Recognition of the Bacillus regulator RemB by an antibody Fv

The surface of RemB that this antibody covered ran from a helical edge, across a shallow hydrophobic patch, to a long polar loop and the charged strand beside it. RemB is a small extracellular matrix regulator from Bacillus. The structures and binding effects described here, however plausible, were computed and not measured.

Target sequence: MYISIGGDQVVKAKDLLAVLDCQTVKNSSSVQEFLGKWPVKPIQIGTDTCKSIVVTANHIYFSPLSSSTLIKRSKRGPLYD

Starting antibody: VH: EVQLVESGGGLVQPGGSLRLSCAASGFSVDDYSIHWVRQAPGKGLEWVASIDLLEDSTSYADSVKGRFTISADTSKNTAYLQMNSLRAEDTAVYYCARRGNPGLLYWGQGTLVTVSS VL: DIQMTQSPSSLSASVGDRVTITCRASQSIYDNLAWYQQKPGKAPKLLIYSASNLQSGVPSRFSGSRSGTDFTLTISSLQPEDFATYYCQQGLVLPLTFGQGTKVEIK

Backbone model:
């Protein structure tokens, strides 16, 4: 199952490790440290501000879609998790 | 051609209300967030509010929360800023803007709001 | 919120001078930094997006760079039409925040 994370970008639901609110980049030192240590720069999706941080096995994305939108798309009951 | 045209500014007493309009052409307000940015006379730029219809979300600067409401009418391709309980410090030129490739590429001409007794 | 500290507040320069304006973010914003030019009575005009990309129609004497959380706008040879106020702006997260501006005046 694939989840659209904004623009043309999709990720496999099984590869999705975490979805964080972009506001945590302002107020969470653990998020700031995690992003700073990630070996590749986050990939900006589209032209709008970041609403969610999408963490996959290979890449981190800054998505213009909210974490609640992406979590809702990834959870359609037990069959989608 | 992308264009934004603000209207609705004017002179209002403290505690009064105004509604600003931002008429968009060359793109759909459904597809891009619209931002209001203001500039008090002789001062810098201050972001005020934004609406993102794709995410059904609105956001406000702390200085205006509870007093200002941003909205949009997709059938008119227009965004609005309802300003209530106006204060002298709300006196500014109000711009609406849309993003380009990161950054606010498209700006209207601005509309002046003066809050004075 | 992410604060943008811009310096200097103003500067005086002559036509032909190299002008440098700096902006510091209070935390990492990656390349999500824009520079604007504003002339009196006009809306801001986007010059640089994504820290270093020149917006279409902007003269090549304008350039932007980033080192960590420090951002620089450079005008390599100031022209008469460049006397204006310049703003940086972070676009990573809401609220969007601007530097306080740098007024470039004729000496």
């Amino acid at each position: 199952m694939y989840i659209s994370i904004g623009g043309d970008q999709v990720v496999k639901a099984k590869d999705l490790l975490a979805v964080l609110d972009c506001q945590t980049v302002k107020n969470s030192s653990s998020v700031q440290e995690f992003l700073g240590k990630w070996p590749v720069k986050p990939i900006q999706i589209g032209t709008d501000t970041c609403k969610s941080i999408v963490v996959t096995a290979n890449h981190i994305y800054f998505s213009p879609l909210s974490s609640s939108t992406l979590i809702k798309r990834s959870k359609r009951g037990p069959l989608y998790d | 051609e992308v264009q934004l045209v603000e209207s609705g500014g004017g002179l209002v007493q403290p505690g009064g209300s105004l509604r600003l309009s931002c008429a968009a052409s060359g793109f759909s307000v459904d597809d891009y967030s619209i931002h209001w940015v203001r500039q008090a006379p002789g001062k810098g730029l201050e972001w005020v509010a934004s609406i993102d219809l794709l995410e059904d979300s609105t956001s406000y600067a702390d200085s205006v929360k509870g007093r200002f409401t941003i909205s949009a009418d997709t059938s008119k391709n227009t965004a609005y800023l309802q300003m209530n309980s106006l204060r002298a410090e709300d006196t500014a030129v109000y711009y609406c803007a849309r993003r380009g490739n990161p950054g606010l590429l498209y700006w209207g001409q601005g509309t002046l709001v003066t809050v004075s007794s | 919120d992410i604060q943008m500290t811009q310096s200097p507040s103003s500067l005086s320069a002559s036509v032909g001078d190299r002008v440098t304006i700096t902006c510091r973010a209070s935390q990492s914003i990656y390349d999500n930094l824009a520079w604007y030019q504003q002339k009196p009575g006009k809306a801001p005009k986007l010059l640089i997006y994504s820290a270093s990309n020149l917006q279409s129609g902007v003269p090549s004497r304008f350039s932007g760079s980033r080192s960590g959380t420090d951002f620089t706008l450079t005008i390599s040879s100031l022209q008469p039409e460049d006397f204006a106020t310049y703003y940086c702006q972070q676009g990573l997260v809401l609220p969007l925040t601007f530097g306080q501006g740098t007024k470039v005046e004729i000496k």

Residues are numbered sequentially along each chain, not by an antibody convention. At the start, the light chain lay against target C22 to K26, P42 and F62, with light-chain D1 and D31 forming salt bridges to target K26 and K41. Heavy-chain CDR-H3 met target T47 and D48 in the loop, while CDR-H2 reached target K51, L65, S66 and T69. Each candidate was made from, and compared with, the best design so far, called the reference.

The first candidate carried light-chain Y30->F/L94->T. Y30, in CDR-L1, had rested on target P42 and F62, and the backbone of L94, in CDR-L3, had hydrogen-bonded to target Q23 and K26. When the pair was modeled, the complex was stabilized, and it became the reference. F30 additionally reached target L35, T94 added a hydrogen bond to Q23, and light-chain L96 settled against target T49. Removing a hydroxyl from a hydrophobic patch and placing one beside a glutamine both made chemical sense, though their shares could not be separated.

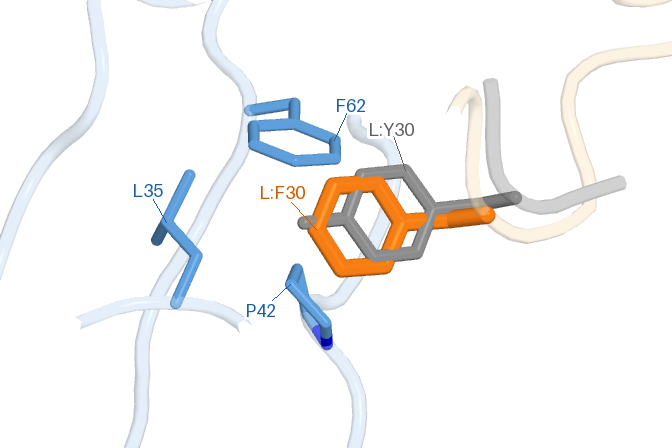
Light-chain Y30->F beside target L35, P42 and F62, with the old side chain gray, the new one orange and the target residues blue. These views use one predicted model apiece and draw its polar contacts as dashes; some don't hold up in repeat predictions, and the text doesn't count them.

Light-chain P95->E replaced a CDR-L3 proline that only grazed target K26. In the prediction, this seemed to hurt binding. E95 hydrogen-bonded to target Q23, but light-chain L92 lost its backbone bond to target C50, Q27 its bond to target V25, and F30 its contact with target P42. The proline probably held the loop in a shape on which its neighbors depended.

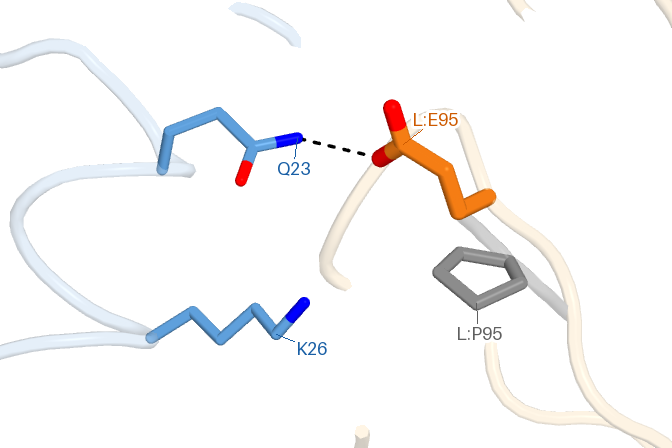
Light-chain P95->E with target Q23 and K26.

Light-chain F30->I exchanged the ring lying on target L35, P42 and F62 for a branched aliphatic group. The predicted effect on binding, judged against the reference, was a large reduction. The antibody could no longer be placed on the target with confidence, so no new contacts could be read. Isoleucine may have been a poor shape for a patch that had accommodated flat rings.

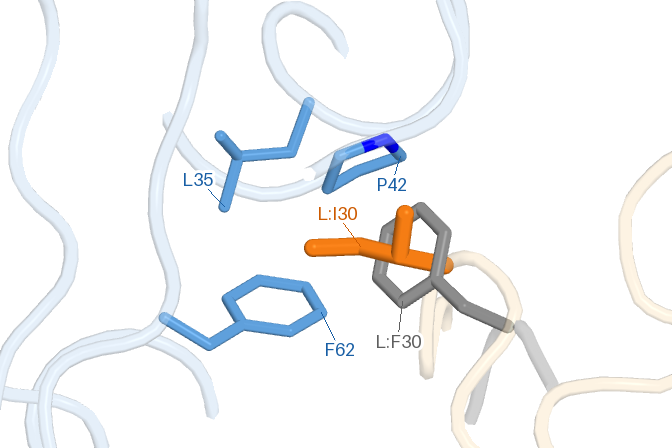
Light-chain F30->I with target L35, P42 and F62.

Heavy-chain P102->V/light-chain G91->W altered both third loops. P102 had lightly touched target Q44, G46 and T47, and G91 had brushed target T49. What the pair did to computed binding was weaken it. V102 hardly met the target, whereas W91 lay on T49 and hydrogen-bonded to the backbone of T47. Heavy-chain R99 lost its packing on T47 and light-chain F30 its hold on L35, suggesting that the new contacts came at the expense of existing ones.

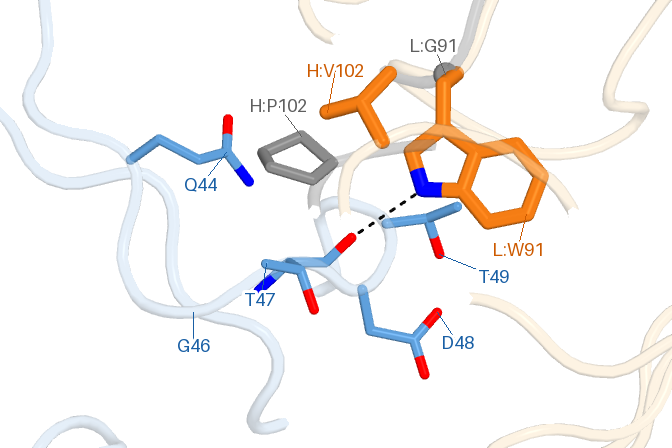
Light-chain G91->W and heavy-chain P102->V with target Q44 and G46 to T49.

In heavy-chain R99->H/light-chain F30->M, the arginine had lain against target T47 and D48 and bonded to the T47 backbone, while the phenylalanine had covered the hydrophobic patch. Grafting these onto the reference greatly loosened its predicted grip. Yet H99 kept those contacts and added a hydrogen bond to T47, and M30 still touched target L35, P42 and F62. The contacts did not explain the loss, although the earlier isoleucine result cast suspicion on position 30.

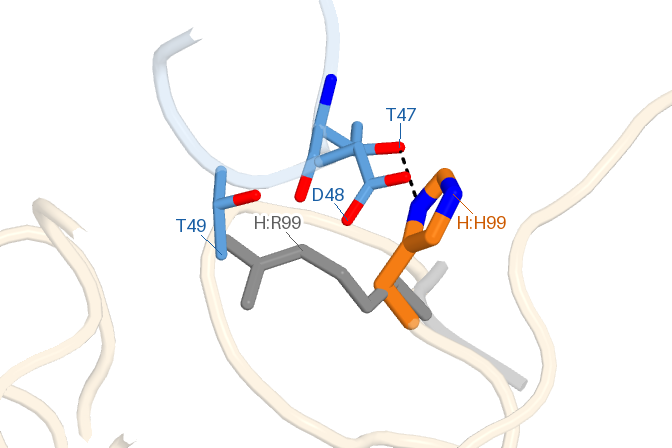
Heavy-chain R99->H with target T47, D48 and T49.

Heavy-chain R99->T changed the same CDR-H3 arginine, which bordered target T47 and D48, on its own. When it was modeled, the complex was stabilized, and this candidate became the reference. T99 packed on T47 and hydrogen-bonded to it, giving up the contact with D48. A positive charge near that aspartate was apparently dispensable, and a short side chain may have fitted against the loop with less cost in flexibility.

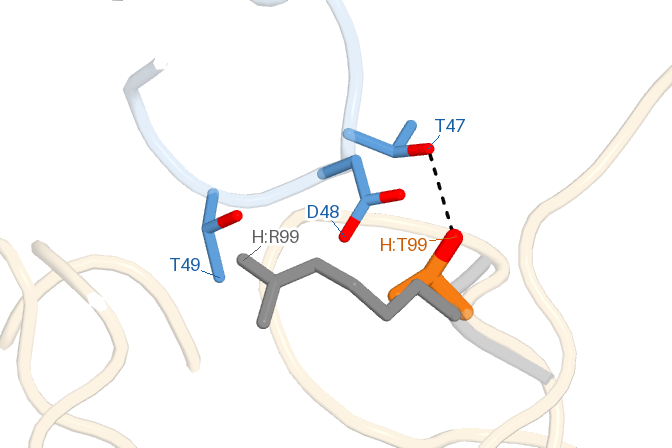
Heavy-chain R99->T with target T47, D48 and T49.

Light-chain F30->L returned to the ring on target L35, P42 and F62. The mutation seemed to hurt modeled binding severely. L30 retained P42 and F62 but fell short of L35. Since tyrosine had also missed L35, that contact alone was an unlikely explanation. Together with isoleucine and methionine, leucine suggested that the patch needed an aromatic face and that hydrophobicity was insufficient.

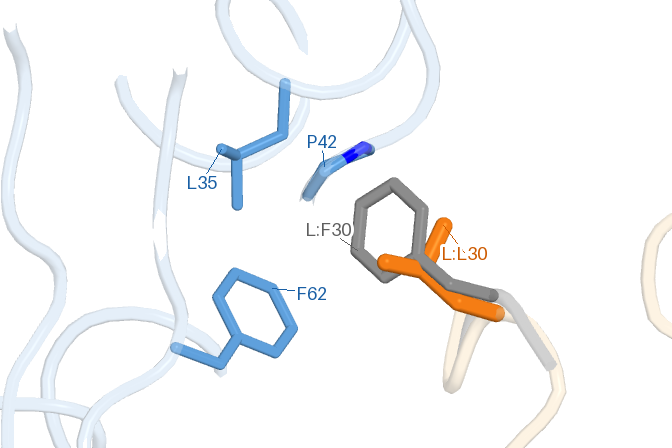
Light-chain F30->L with target L35, P42 and F62.

Light-chain G91->Y put a ring where glycine had scarcely reached target T49. The computed effect on binding was a reduction. Y91 made only glancing contact with target T49 and C50, though light-chain L92 gained packing on target V25. As with tryptophan, the added bulk may have been hard to house at this point in CDR-L3.

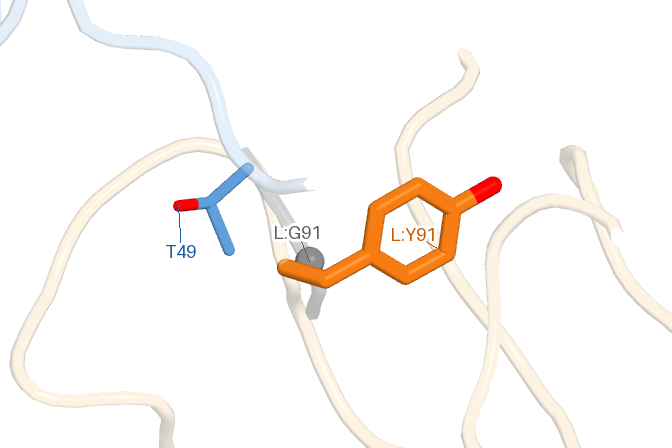
Light-chain G91->Y with target T49.

Light-chain N32->Q/G91->S/L92->M involved two marginal contacts and a firmer one. N32 had skimmed target Q44 and F62, and G91 target T49, while L92 had packed on F62 and shared a backbone hydrogen bond with target C50. What these mutations did to predicted binding was weaken it. Q32 and M92 both lay on F62, M92 also met V25, and S91 stayed marginal. The C50 bond disappeared, as did the packing of light-chain I2 on target K26 and V93 on target C22. The light chain had perhaps shifted, but no single mutation could be blamed.

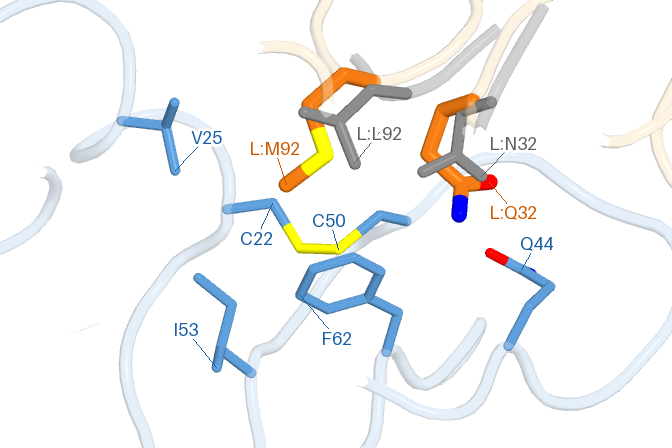
Light-chain L92->M and N32->Q with target C22, V25, Q44, C50 and F62.

Heavy-chain E55->Q/light-chain Q27->S came next. E55, in CDR-H2, had packed on target K51 and L65 and hydrogen-bonded to S66 and T69, while Q27 had bonded to the backbone of target V25. Grafting the pair onto the reference loosened its modeled grip. Q55 preserved the glutamate's contacts, but S27 lost the V25 bond and merely brushed target Q32. Either that bond or the negative charge near K51 could have mattered.

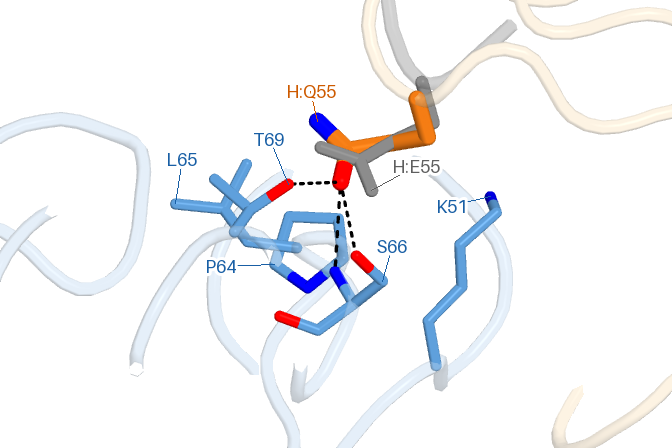
Heavy-chain E55->Q with target K51, L65, S66 and T69.

Heavy-chain T99->R/light-chain T94->L restored two starting residues, removing threonines bonded to target T47 and Q23, respectively. When this was modeled, the complex was destabilized. R99 again lay on T47 and D48. L94 kept its backbone bonds but lacked the extra bond to Q23, and light-chain L96 left target T49. The result agreed with the earlier preference for threonine over arginine at 99, without isolating the value of T94.

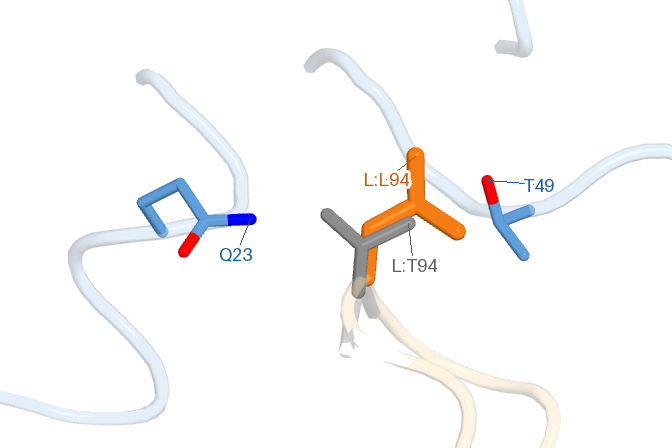
Light-chain T94->L with target Q23 and T49.

Heavy-chain N101->K changed a CDR-H3 residue at the fringe of target T47. It seemed not to matter for predicted binding, and the reference was kept. The lysine was equally peripheral, and heavy-chain P102 simply traded contact with T47 for target Q44. A side chain so little engaged presumably had little to gain or lose.

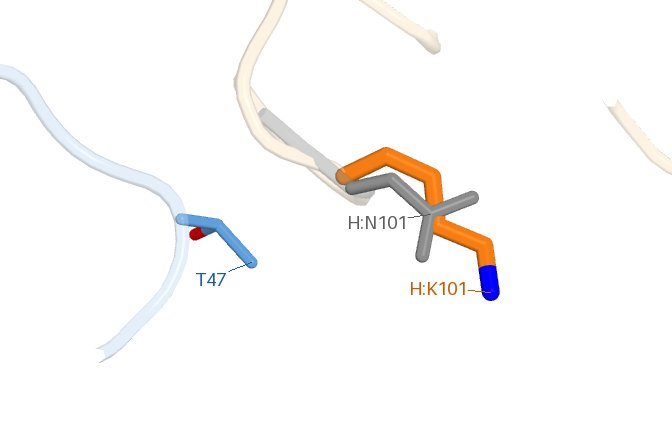
Heavy-chain N101->K with target T47.

In heavy-chain H35->R/T99->N with light-chain D31->E, the old residues had made a hydrogen bond to target D48, a hydrogen bond and packing with T47, and a salt bridge to K41, respectively. The expected effect on binding was a reduction. R35 formed a salt bridge with D48 and N99 bonded to the T47 backbone, but E31 only leaned on K41. One ion pair was thus exchanged for another, and the longer side chains may have suited the spacing less well.

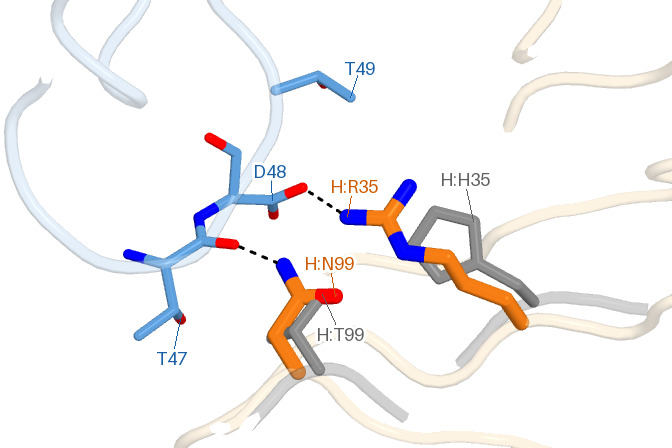
Heavy-chain T99->N and H35->R with target T47, D48 and T49.

Heavy-chain E55->Y/light-chain T94->Y put rings at two polar sites, where the glutamate had bonded to target S66 and T69 and the threonine to target Q23 and K26. What this did to computed binding was weaken it sharply. No reliable arrangement of the complex emerged. Either tyrosine might have crowded a close-fitting set of hydrogen bonds.

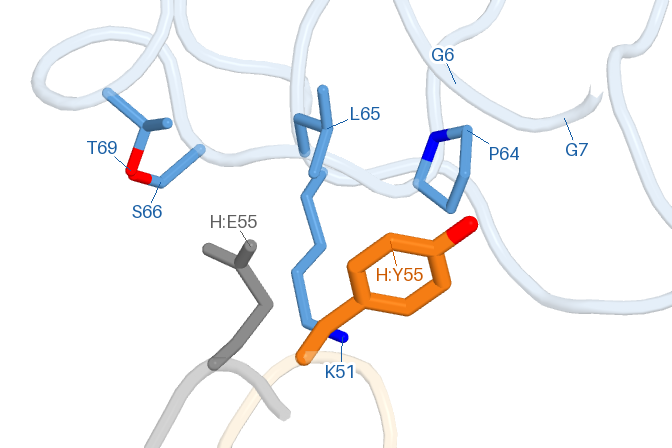
Heavy-chain E55->Y with target K51, P64, L65, S66 and T69.

Heavy-chain G100->L/G103->A gave side chains to two CDR-H3 glycines that just reached target T47. Grafting them onto the reference greatly loosened its predicted grip. L100 gained no real contact and A103 had no lasting one, while heavy-chain T99 lost its packing on T47 and bonded to that residue's backbone instead. One or both glycines probably allowed a turn or close approach that larger residues hindered.

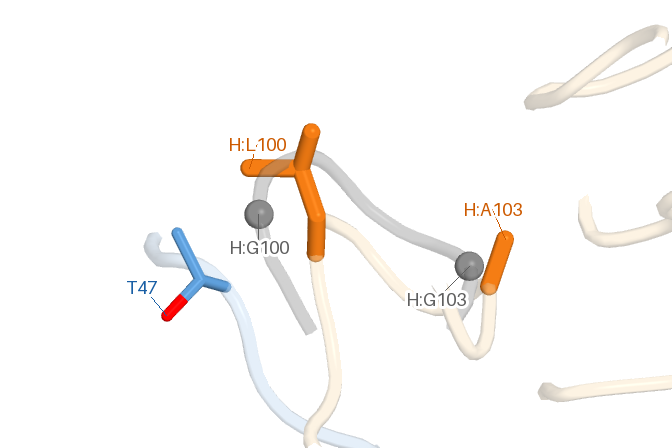
Heavy-chain G100->L and G103->A with target T47.

Heavy-chain S57->D/P102->F was combined with light-chain G91->S. S57 had been at the margin of target K51, P102 had rested on target T47, and G91 had grazed target T49. When these were modeled, the complex was stabilized, giving a new reference. D57 formed a salt bridge with K51. F102 spread along target Q44, I45, G46 and T47 and made a backbone-to-backbone hydrogen bond with T47, while S91 remained marginal. Light-chain N32 engaged Q44, and heavy-chain T99 moved from T47 to D48. The added charge pairing and broader cover of the loop were both plausible causes, though neither was tested alone.

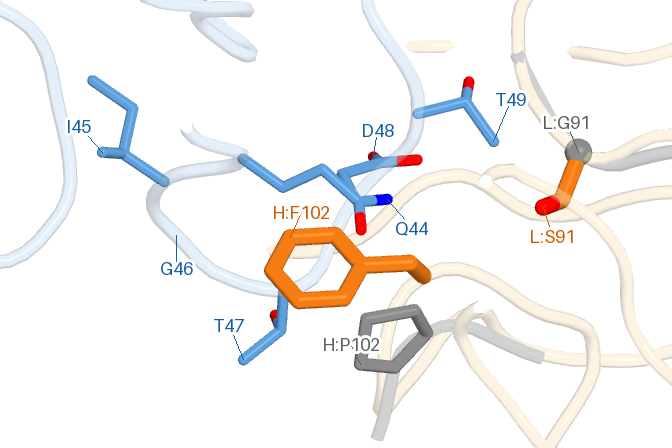
Heavy-chain P102->F and light-chain G91->S with target Q44 to T49.

Heavy-chain F102->I/light-chain Q27->N replaced the ring spanning target Q44 to T47 and the glutamine bonded to the target V25 backbone. The pair seemed to hurt predicted binding badly. I102 touched only Q44 and T47 and lost the backbone bond, light-chain N32 let go of Q44, and N27 bonded to the backbone of target K26 instead. Thinner cover of the loop was a likely cause, although the shortened residue at 27 may have contributed.

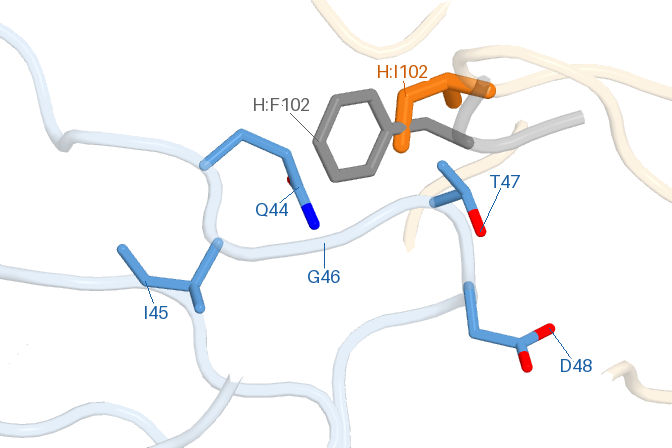
Heavy-chain F102->I with target Q44 to D48.

Heavy-chain D57->Q/G100->R/F102->Q changed the aspartate paired with target K51, a glycine near target T47 and the ring on the loop. The modeled effect on binding was a large reduction. Q57 touched K51 without a salt bridge, R100 hardly reached T47, and Q102 made only a hydrogen bond to the backbone of target G46. Lost charge, lost packing and a less pliable CDR-H3 could each have played a part.

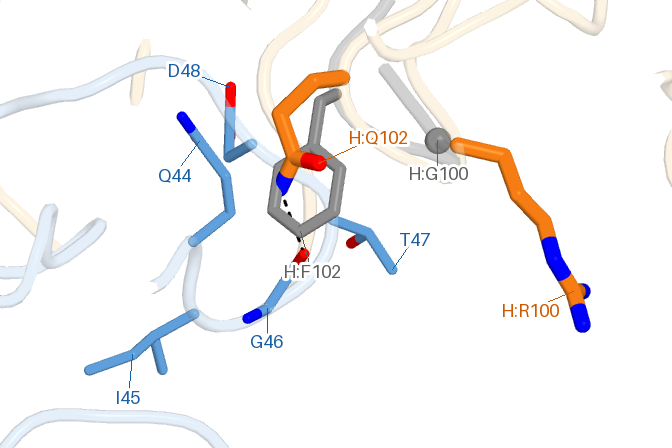
Heavy-chain F102->Q and G100->R with target Q44 to D48.

The best design overall therefore carried heavy-chain S57->D/R99->T/P102->F and light-chain Y30->F/G91->S/L94->T. It was predicted to bind far better than the starting antibody, with a confidently modeled interface.

Final antibody: VH: EVQLVESGGGLVQPGGSLRLSCAASGFSVDDYSIHWVRQAPGKGLEWVASIDLLEDDTSYADSVKGRFTISADTSKNTAYLQMNSLRAEDTAVYYCARTGNFGLLYWGQGTLVTVSS VL: DIQMTQSPSSLSASVGDRVTITCRASQSIFDNLAWYQQKPGKAPKLLIYSASNLQSGVPSRFSGSRSGTDFTLTISSLQPEDFATYYCQQSLVTPLTFGQGTKVEIK

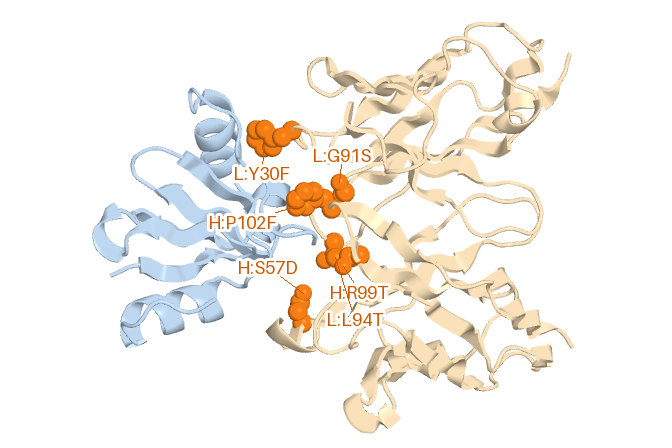
The final complex, with the target pale blue, the antibody pale orange and the side chains that differ from the start shown as orange spheres.

On this face of RemB, the predictions favored two aromatic contacts surrounded by well-fitted polar ones. The clearest preference was for a ring at light-chain 30, against target L35, P42 and F62. A phenylalanine at heavy-chain 102 suited the loop from target Q44 to T47, although that evidence came from combined mutations. Target K51 was best served by the acidic heavy-chain D52 and D57, with E55 bonding to target S66 and T69. Threonine was preferred at heavy-chain 99, and accompanied the gains at light-chain 94 beside target Q23. The favored design also kept light-chain D1 and D31 paired with target K26 and K41, Q27 bonded to target V25, and L92 bonded to target C50.

The predictions disfavored aliphatic substitutes for either ring, bulk at light-chain 91, loss of light-chain P95, and combinations that replaced the CDR-H3 glycines or introduced tyrosines at the polar sites. A new hydrogen bond or salt bridge was seldom enough when it came with the loss of contacts already in place.